Side-chain changes in a minibinder against SecB

The target is the preprotein translocase subunit SecB from Hallerella.

Target sequence: MEAQAPAFSLKRYWFDDIVLTSKGFVPNENIRVDFGPKCIFSKSSHSAILEVTFTASTGSVEKPFFRVKCCGEYVFGESVKTVSDIPDFFYANGIAIIYPYLRAYVSLVSQQANFGCAIILPLSNLSGIKDFVKKNTTEID

Starting binder sequence: NEAAEEAFYEFFDDPDPGSLRFSIIRSGNRIWYVYVDEDGEVIAFSDEDDDEYEIESAEDLIELIQ

Folding the sequences together gives this model.
């Protein structure tokens, strides 16, 4: 009996566009966090890059003190030829796979920066994010 | 408590249903997270348990996080 291939798999992940500065940070204020999901599907490579951009601010949301883009490259099986073929469970599960890496990165970097901006994100991703990923998925090639 | 009151009105006055943004409040040894759910309700939960609390007023949030 042969094992069945997964519907999609994570090929690699990385962090990009990393900015952390004390200049925009206001001590003893609530920290506002925003996630900006985006997905780009490539027909020619049968793959998608799922991006989650984390931003954190105090005082003014127009001047975040911390930004990190977390990227995951996913490869799909033969049945996925266009963006409309992507199974719906990918949008939630793809986020669930890379979110722990983003959470750990944010925690480590904010604590090591040591200017009072330590951030511990919730253990699990927020339930509504998959619909926003799907709406922000585009196709190239 | 200015932190709790600020967080409540940030979401109550300008709800953006969904779970793409939230506020982090530190209170004592606990961390609280405040956001708006898909029904437009202000929700709070802490780093110590899985329970979510529906918040109807700034006073509710202040009492909860004390």
């Amino acid at each position: 009996m042969e094992a069945q291939a997964p519907a999609f798999s994570l090929k690699r992940y990385w962090f990009d566009d990393i900015v952390l500065t004390s200049k925009g940070f206001v001590p003893n204020e609530n920290i506002r966090v925003d996630f900006g999901p985006k997905c780009i599907f490539s027909k020619s490579s049968h793959s998608a890059i799922l991006e989650v951009t984390f931003t954190a601010s105090t005082g003014s949301v127009e001047k975040p003190f911390f930004r990190v883009k977390c990227c995951g490259e996913y490869v799909f099986g033969e049945s996925v030829k266009t963006v409309s073929d992507i199974p719906d469970f990918f949008y939630a599960n793809g986020i669930a796979i890379i979110y722990p890496y983003l959470r750990a990165y944010v925690s480590l970097v904010s604590q090591q920066a040591n200017f009072g901006c330590a951030i511990i994100l919730p253990l699990s991703n927020l339930s509504g994010i998959k619909d926003f990923v799907k709406k922000n998925t585009t196709e190239i090639d | 408590n200015e932190a709790a009151e600020e967080a409540f009105y940030e979401f109550f006055d300008d709800p953006d249903p969904g779970s793409l943004r939230f506020s982090i409040i530190r209170s004592g040894n606990r961390i609280w997270y405040v956001y708006v759910d898909e029904d437009g309700e202000v929700i709070a939960f802490s780093d110590e348990d899985d329970d979510e609390y529906e918040i109807e007023s700034a006073e509710d949030l202040i009492e909860l996080i004390q």

All structures and binding outcomes described here are predictions from a model, and none has been measured experimentally.

The first round changes binder Leu20→Val, and predicted binding is essentially unchanged. Leu20, on the binder's first strand, forms a backbone hydrogen bond with target Phe35 and rests against Ile129 and Phe132. Valine keeps these contacts and also meets target Phe35, Leu126 and Gly128, while binder Arg26 gains a hydrogen bond to the backbone of target Ala118. Touching more residues brings no evident benefit, and leucine stays.

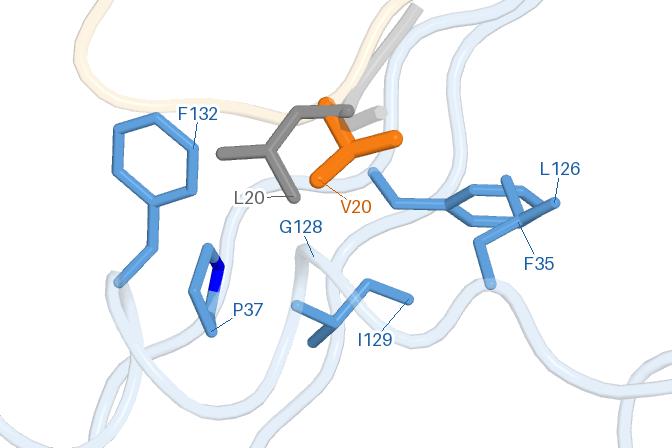
Binder Leu20→Val near target Phe35, Leu126, Ile129 and Phe132, with the old side chain in gray, the new one in orange and target residues in blue. Throughout, dashed lines are the polar contacts of just the one model drawn; only those that persist from model to model count as bonds in the text.

Ile24→Phe, on the same binder strand, is predicted to diminish binding sharply. Isoleucine pairs its backbone with target Ile31 and fits against Ile31 and Val33. With phenylalanine, the model cannot place the binder reliably, perhaps because the ring is too bulky to let the strands pair. The change is discarded.

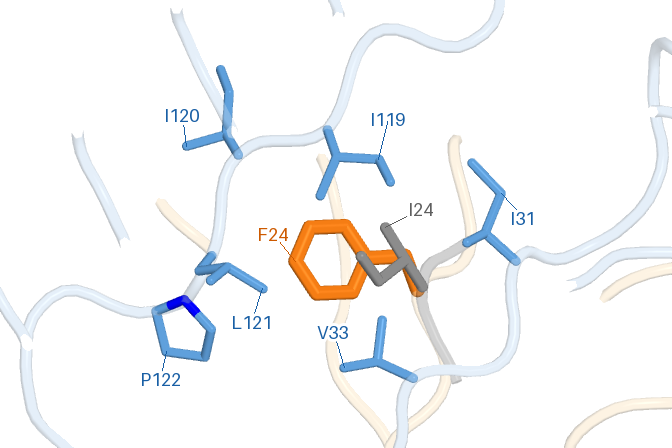
Ile24→Phe, overlaid on the earlier design's pose, with target Ile31, Val33 and Ile119 to Pro122.

With Phe45→His, on its third strand, the binder is about as likely to bind, by the model. Phenylalanine lies against target Pro122, whereas the more polar histidine finds no lasting partner. The bond from binder Arg26 to target Ala118 appears again. The proline contact seems dispensable at this position, although Phe45 is retained.

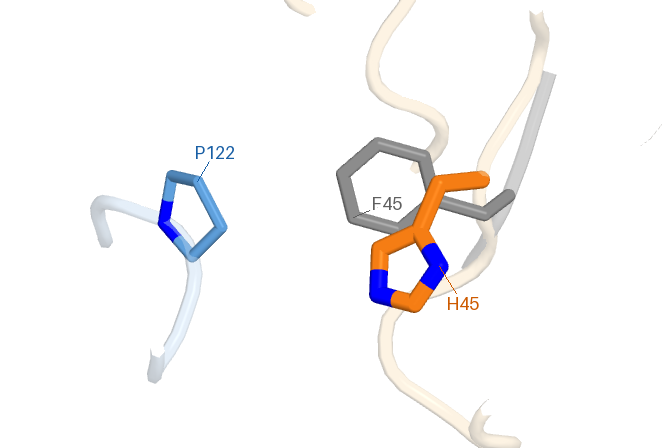
Phe45→His beside target Pro122.

The next round makes Leu20→Phe in the binder, and predicted binding is improved. The ring preserves leucine's contacts and extends to target Leu126 and Gly128, and binder Arg26 again bonds to target Ala118. Valine makes these same additions without benefit, so the gain plausibly comes from how fully a broad aromatic side chain covers this hydrophobic patch. This variant becomes the working design.

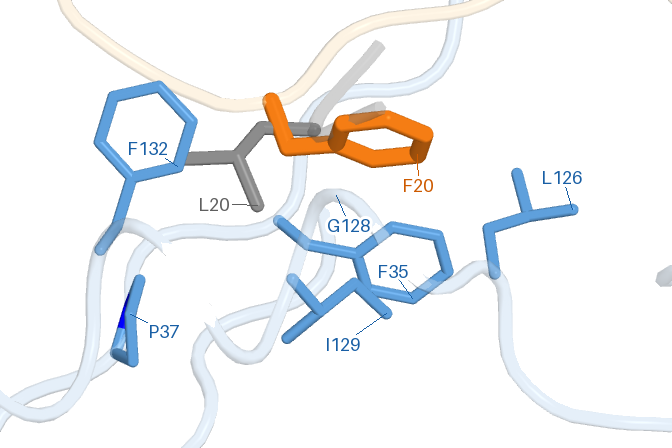
Leu20→Phe among target Phe35, Leu126, Gly128, Ile129 and Phe132.

Binder Phe22→Trp leaves predicted binding where it stands. Phe22, on the first strand, pairs its backbone with target Val33 and touches Val33, Phe35, Leu121, Pro122 and Leu126. Tryptophan also reaches target Tyr99 and Ser124, but binder Tyr33 loses its contact with target Leu121. The gains and the loss may cancel, and the working design keeps Phe22.

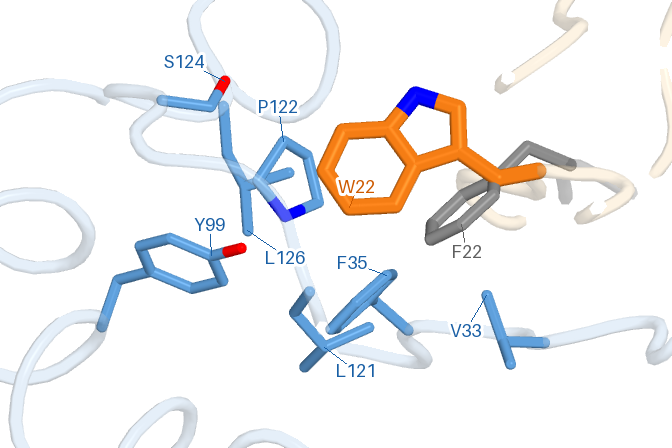
Phe22→Trp with target Val33, Phe35, Tyr99, Leu121, Pro122, Ser124 and Leu126.

In the binder's first helix, Ala3→Arg is predicted to boost binding. Alanine offers only a backbone hydrogen bond to target Asn30; arginine keeps it and lays its long side chain against that residue. Elsewhere, binder Pro17 comes into contact with target Phe132. Either addition could help seat the binder, and Arg3 joins Phe20 in the working design.

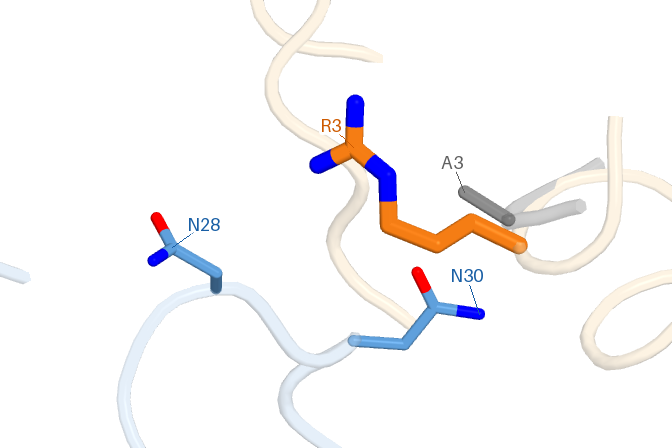
Ala3→Arg near target Asn28 and Asn30.

Tyr33→Arg, on the second strand, makes the binder far less likely to bind, by the model. Tyrosine hydrogen-bonds to the backbone of target Ile120 and leans on Leu121 and Pro122. The arginine variant has no dependable modelled arrangement on the target. A flexible, charged side chain is probably a poor substitute on a loop that offers nonpolar side chains beside an accessible backbone, both of which tyrosine can use. Tyr33 remains.

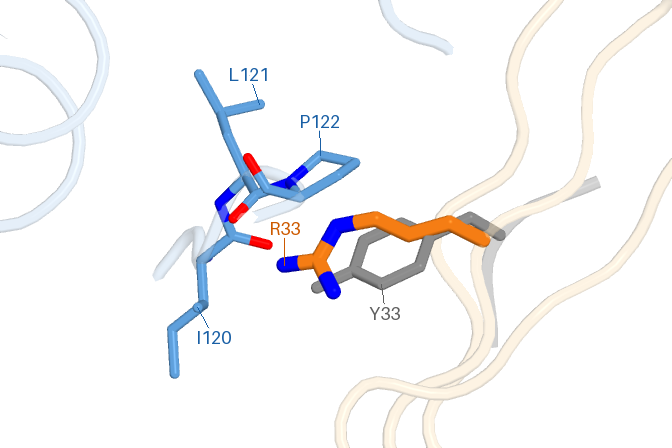
Tyr33→Arg, superimposed on the earlier design's pose, with target Ile120, Leu121 and Pro122.

Predicted binding is reduced by binder Arg3→Ile. The backbone hydrogen bond to target Asn30 survives, but the side-chain contact disappears, as does that between binder Pro17 and target Phe132. This undoes what arginine brought, suggesting that a shorter, branched hydrocarbon cannot follow this polar loop as well. The working design keeps Arg3.

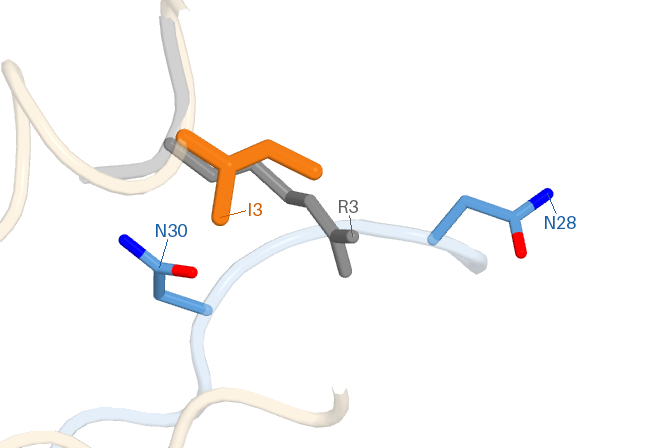
Arg3→Ile beside target Asn28 and Asn30.

One helical turn further along the binder, Ala7→Gln lowers predicted binding. Alanine only grazes target Asn30, while glutamine settles against target Arg32. Binder Ile25 now meets Asn30, but Arg3 no longer lies against it, and binder Pro17 leaves target Phe132. The new contacts appear to cost more useful ones, so the change is dropped.

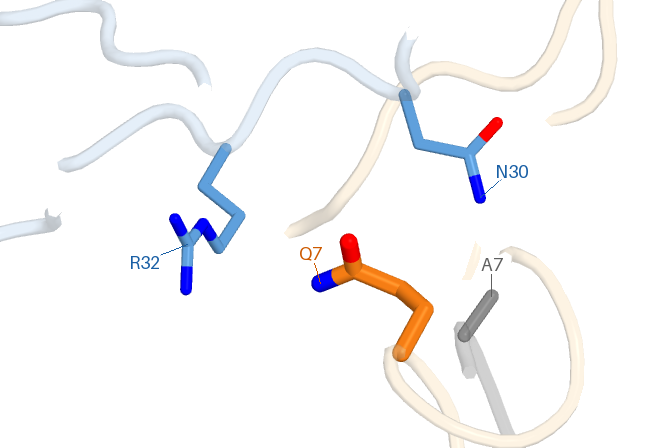
Ala7→Gln with target Asn30 and Arg32.

Glu10→Asp, in the same helix, makes no appreciable difference to predicted binding. Both acids sit against target Arg32 and form a salt bridge with it. The shorter side chain evidently still brings its negative charge within reach, and the working design continues with Glu10.

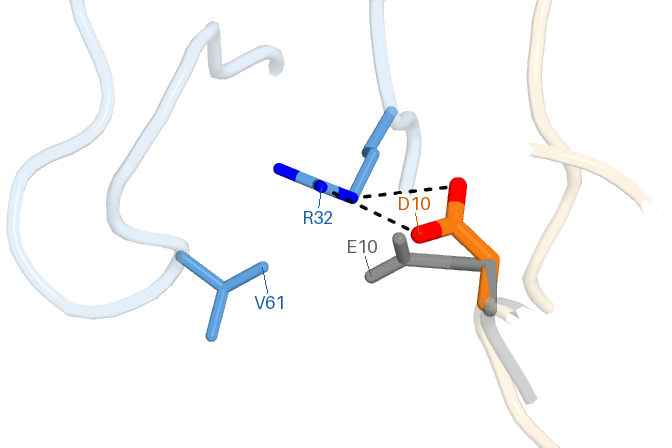
Glu10→Asp near target Arg32 and Val61.

After Ala7→Tyr, the binder is less likely to bind, by the model. Tyrosine, like alanine, scarcely reaches target Asn30. Binder Arg21 gains a salt bridge with target Asp34 and binder Ile25 meets Asn30, but Arg3 loses both its hydrogen bond and its side-chain contact there, and binder Glu10 no longer rests against target Arg32. As with glutamine, added bulk may shift the helix, and Ala7 is kept.

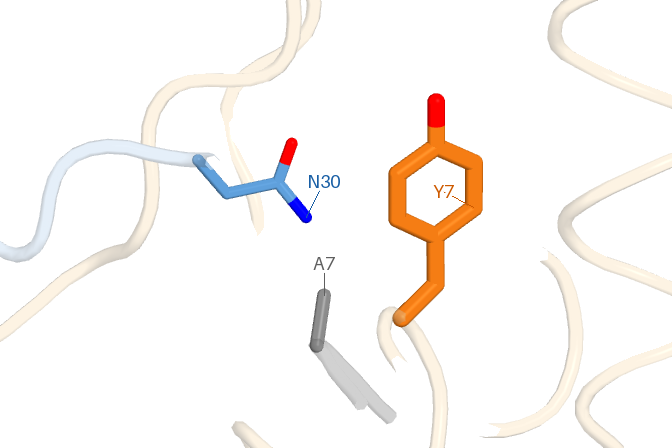
Ala7→Tyr beside target Asn30.

Binder Phe20→Met is predicted to diminish binding. Methionine holds the backbone bond to target Phe35 and touches Phe35, Leu126 and Ile129, but gives up Gly128 and Phe132. Binder Pro17 also parts from Phe132. Together with the leucine and valine results, this suggests that the patch prefers an aromatic ring to an aliphatic chain. Phe20 stays.

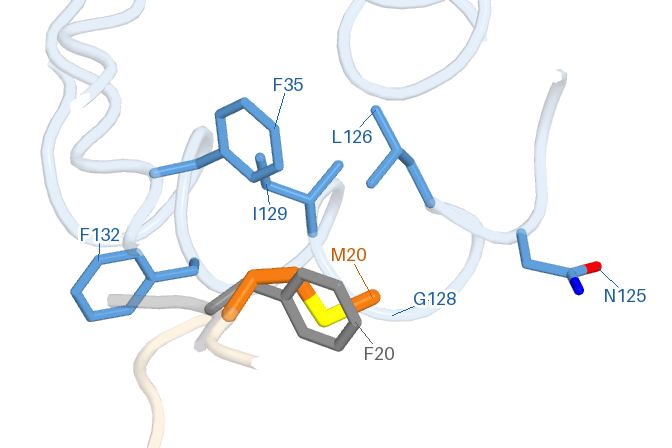
Phe20→Met among target Phe35, Leu126, Gly128, Ile129 and Phe132.

Predicted binding holds steady with binder Phe45→Trp. The larger ring lies on target Pro122 just as phenylalanine does and finds no further partner. Since histidine is also tolerated, this position seems to contribute little, and the working design is left as it is.

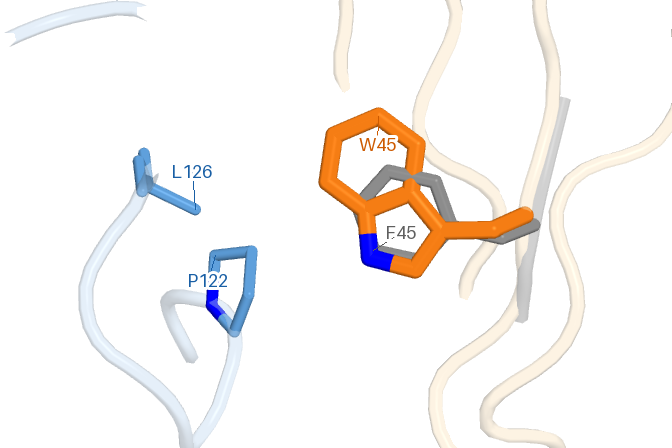
Phe45→Trp with target Pro122 and Leu126.

On the binder's first strand, Ile25→Asn greatly reduces predicted binding. Isoleucine merely brushes target Asn30, yet the variant cannot be positioned with confidence, so target contacts do not explain the result. One possibility is that isoleucine, which is hydrophobic and favors strands, supports the binder's own fold in a way asparagine cannot. The change is rejected.

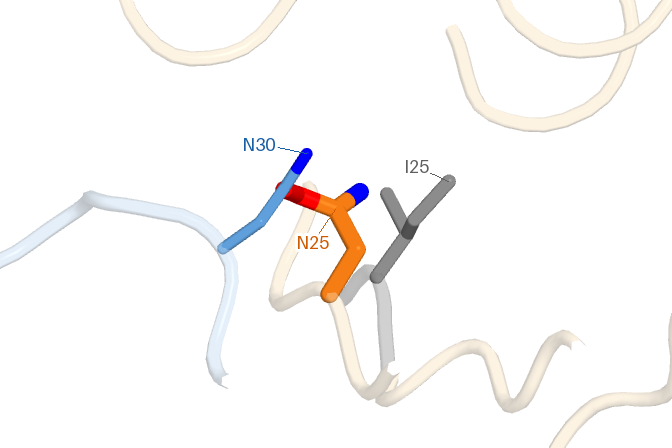
Ile25→Asn near target Asn30.

Glu38→Asp, in a binder loop, has a neutral effect on predicted binding. Either residue places a negative charge near target Asp131, so shortening the side chain presumably leaves any repulsion in place. Glu38 is retained.

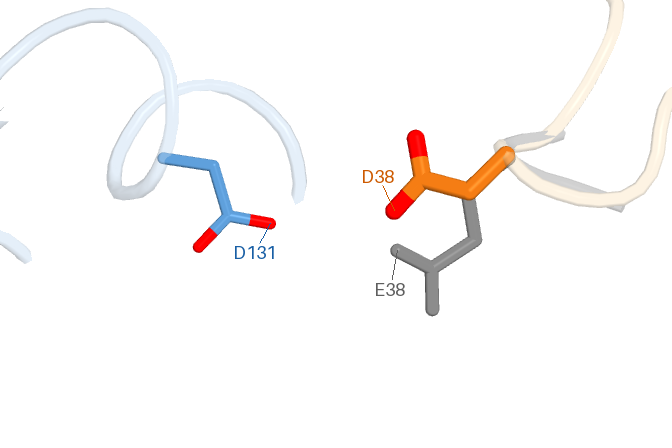
Glu38→Asp beside target Asp131.

With Phe22→Met, the binder is more likely to bind, by the model. Methionine maintains the backbone bond to target Val33 and the contacts with Val33, Pro122 and Leu126, while giving up Phe35, against which binder Phe20 now rests. The contacts alone do not settle the reason, but a flexible chain may fit beside Phe20 more comfortably than either phenylalanine or tryptophan. Met22 enters the working design.

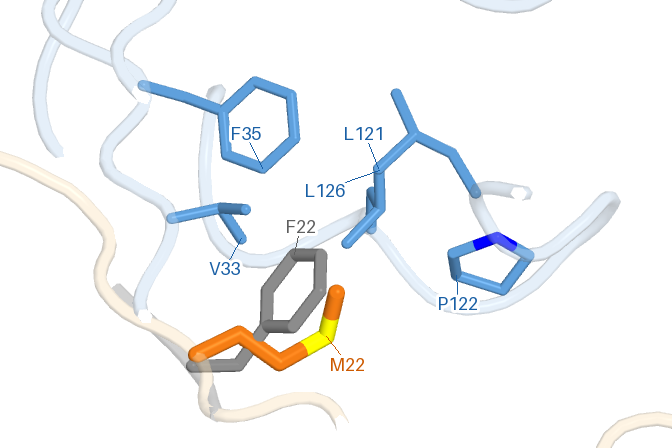
Phe22→Met among target Val33, Phe35, Leu121, Pro122 and Leu126.

The best design overall therefore carries Ala3→Arg, Leu20→Phe and Phe22→Met. Its predicted binding is greatly improved over the start, and its interface is modelled with confidence.

Final binder sequence: NERAEEAFYEFFDDPDPGSFRMSIIRSGNRIWYVYVDEDGEVIAFSDEDDDEYEIESAEDLIELIQ

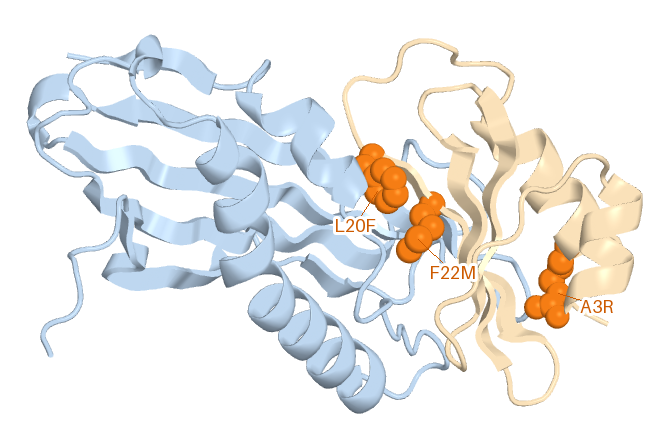
The whole final complex, with the target in pale blue, the binder in pale orange and side chains that differ from the start as orange spheres.

Against this target, the predictions favor a binder strand whose positions 20, 22 and 24 pair through the backbone with target Phe35, Val33 and Ile31, respectively. Each prefers its own hydrophobic shape among those tried: an aromatic ring at 20, facing target Leu126, Ile129 and Phe132; flexible methionine at 22; and isoleucine over phenylalanine at 24. Alongside, binder Ile31 and Tyr33 cover the target loop from Ile120 to Pro122, with tyrosine supplying both a ring and a hydrogen bond. In the binder's helix, the model favors long, polar arginine at 3 against target Glu29 and Asn30, and small alanine at 7. Acids at binder positions 6 and 10 pair with target Arg32, and either length serves at 10.

The predictions tolerate other rings at binder position 45 and either acid at 38. They argue against added bulk at 7 or 24, arginine in place of Tyr33, and asparagine in place of Ile25, even though that residue has almost no contact with the target.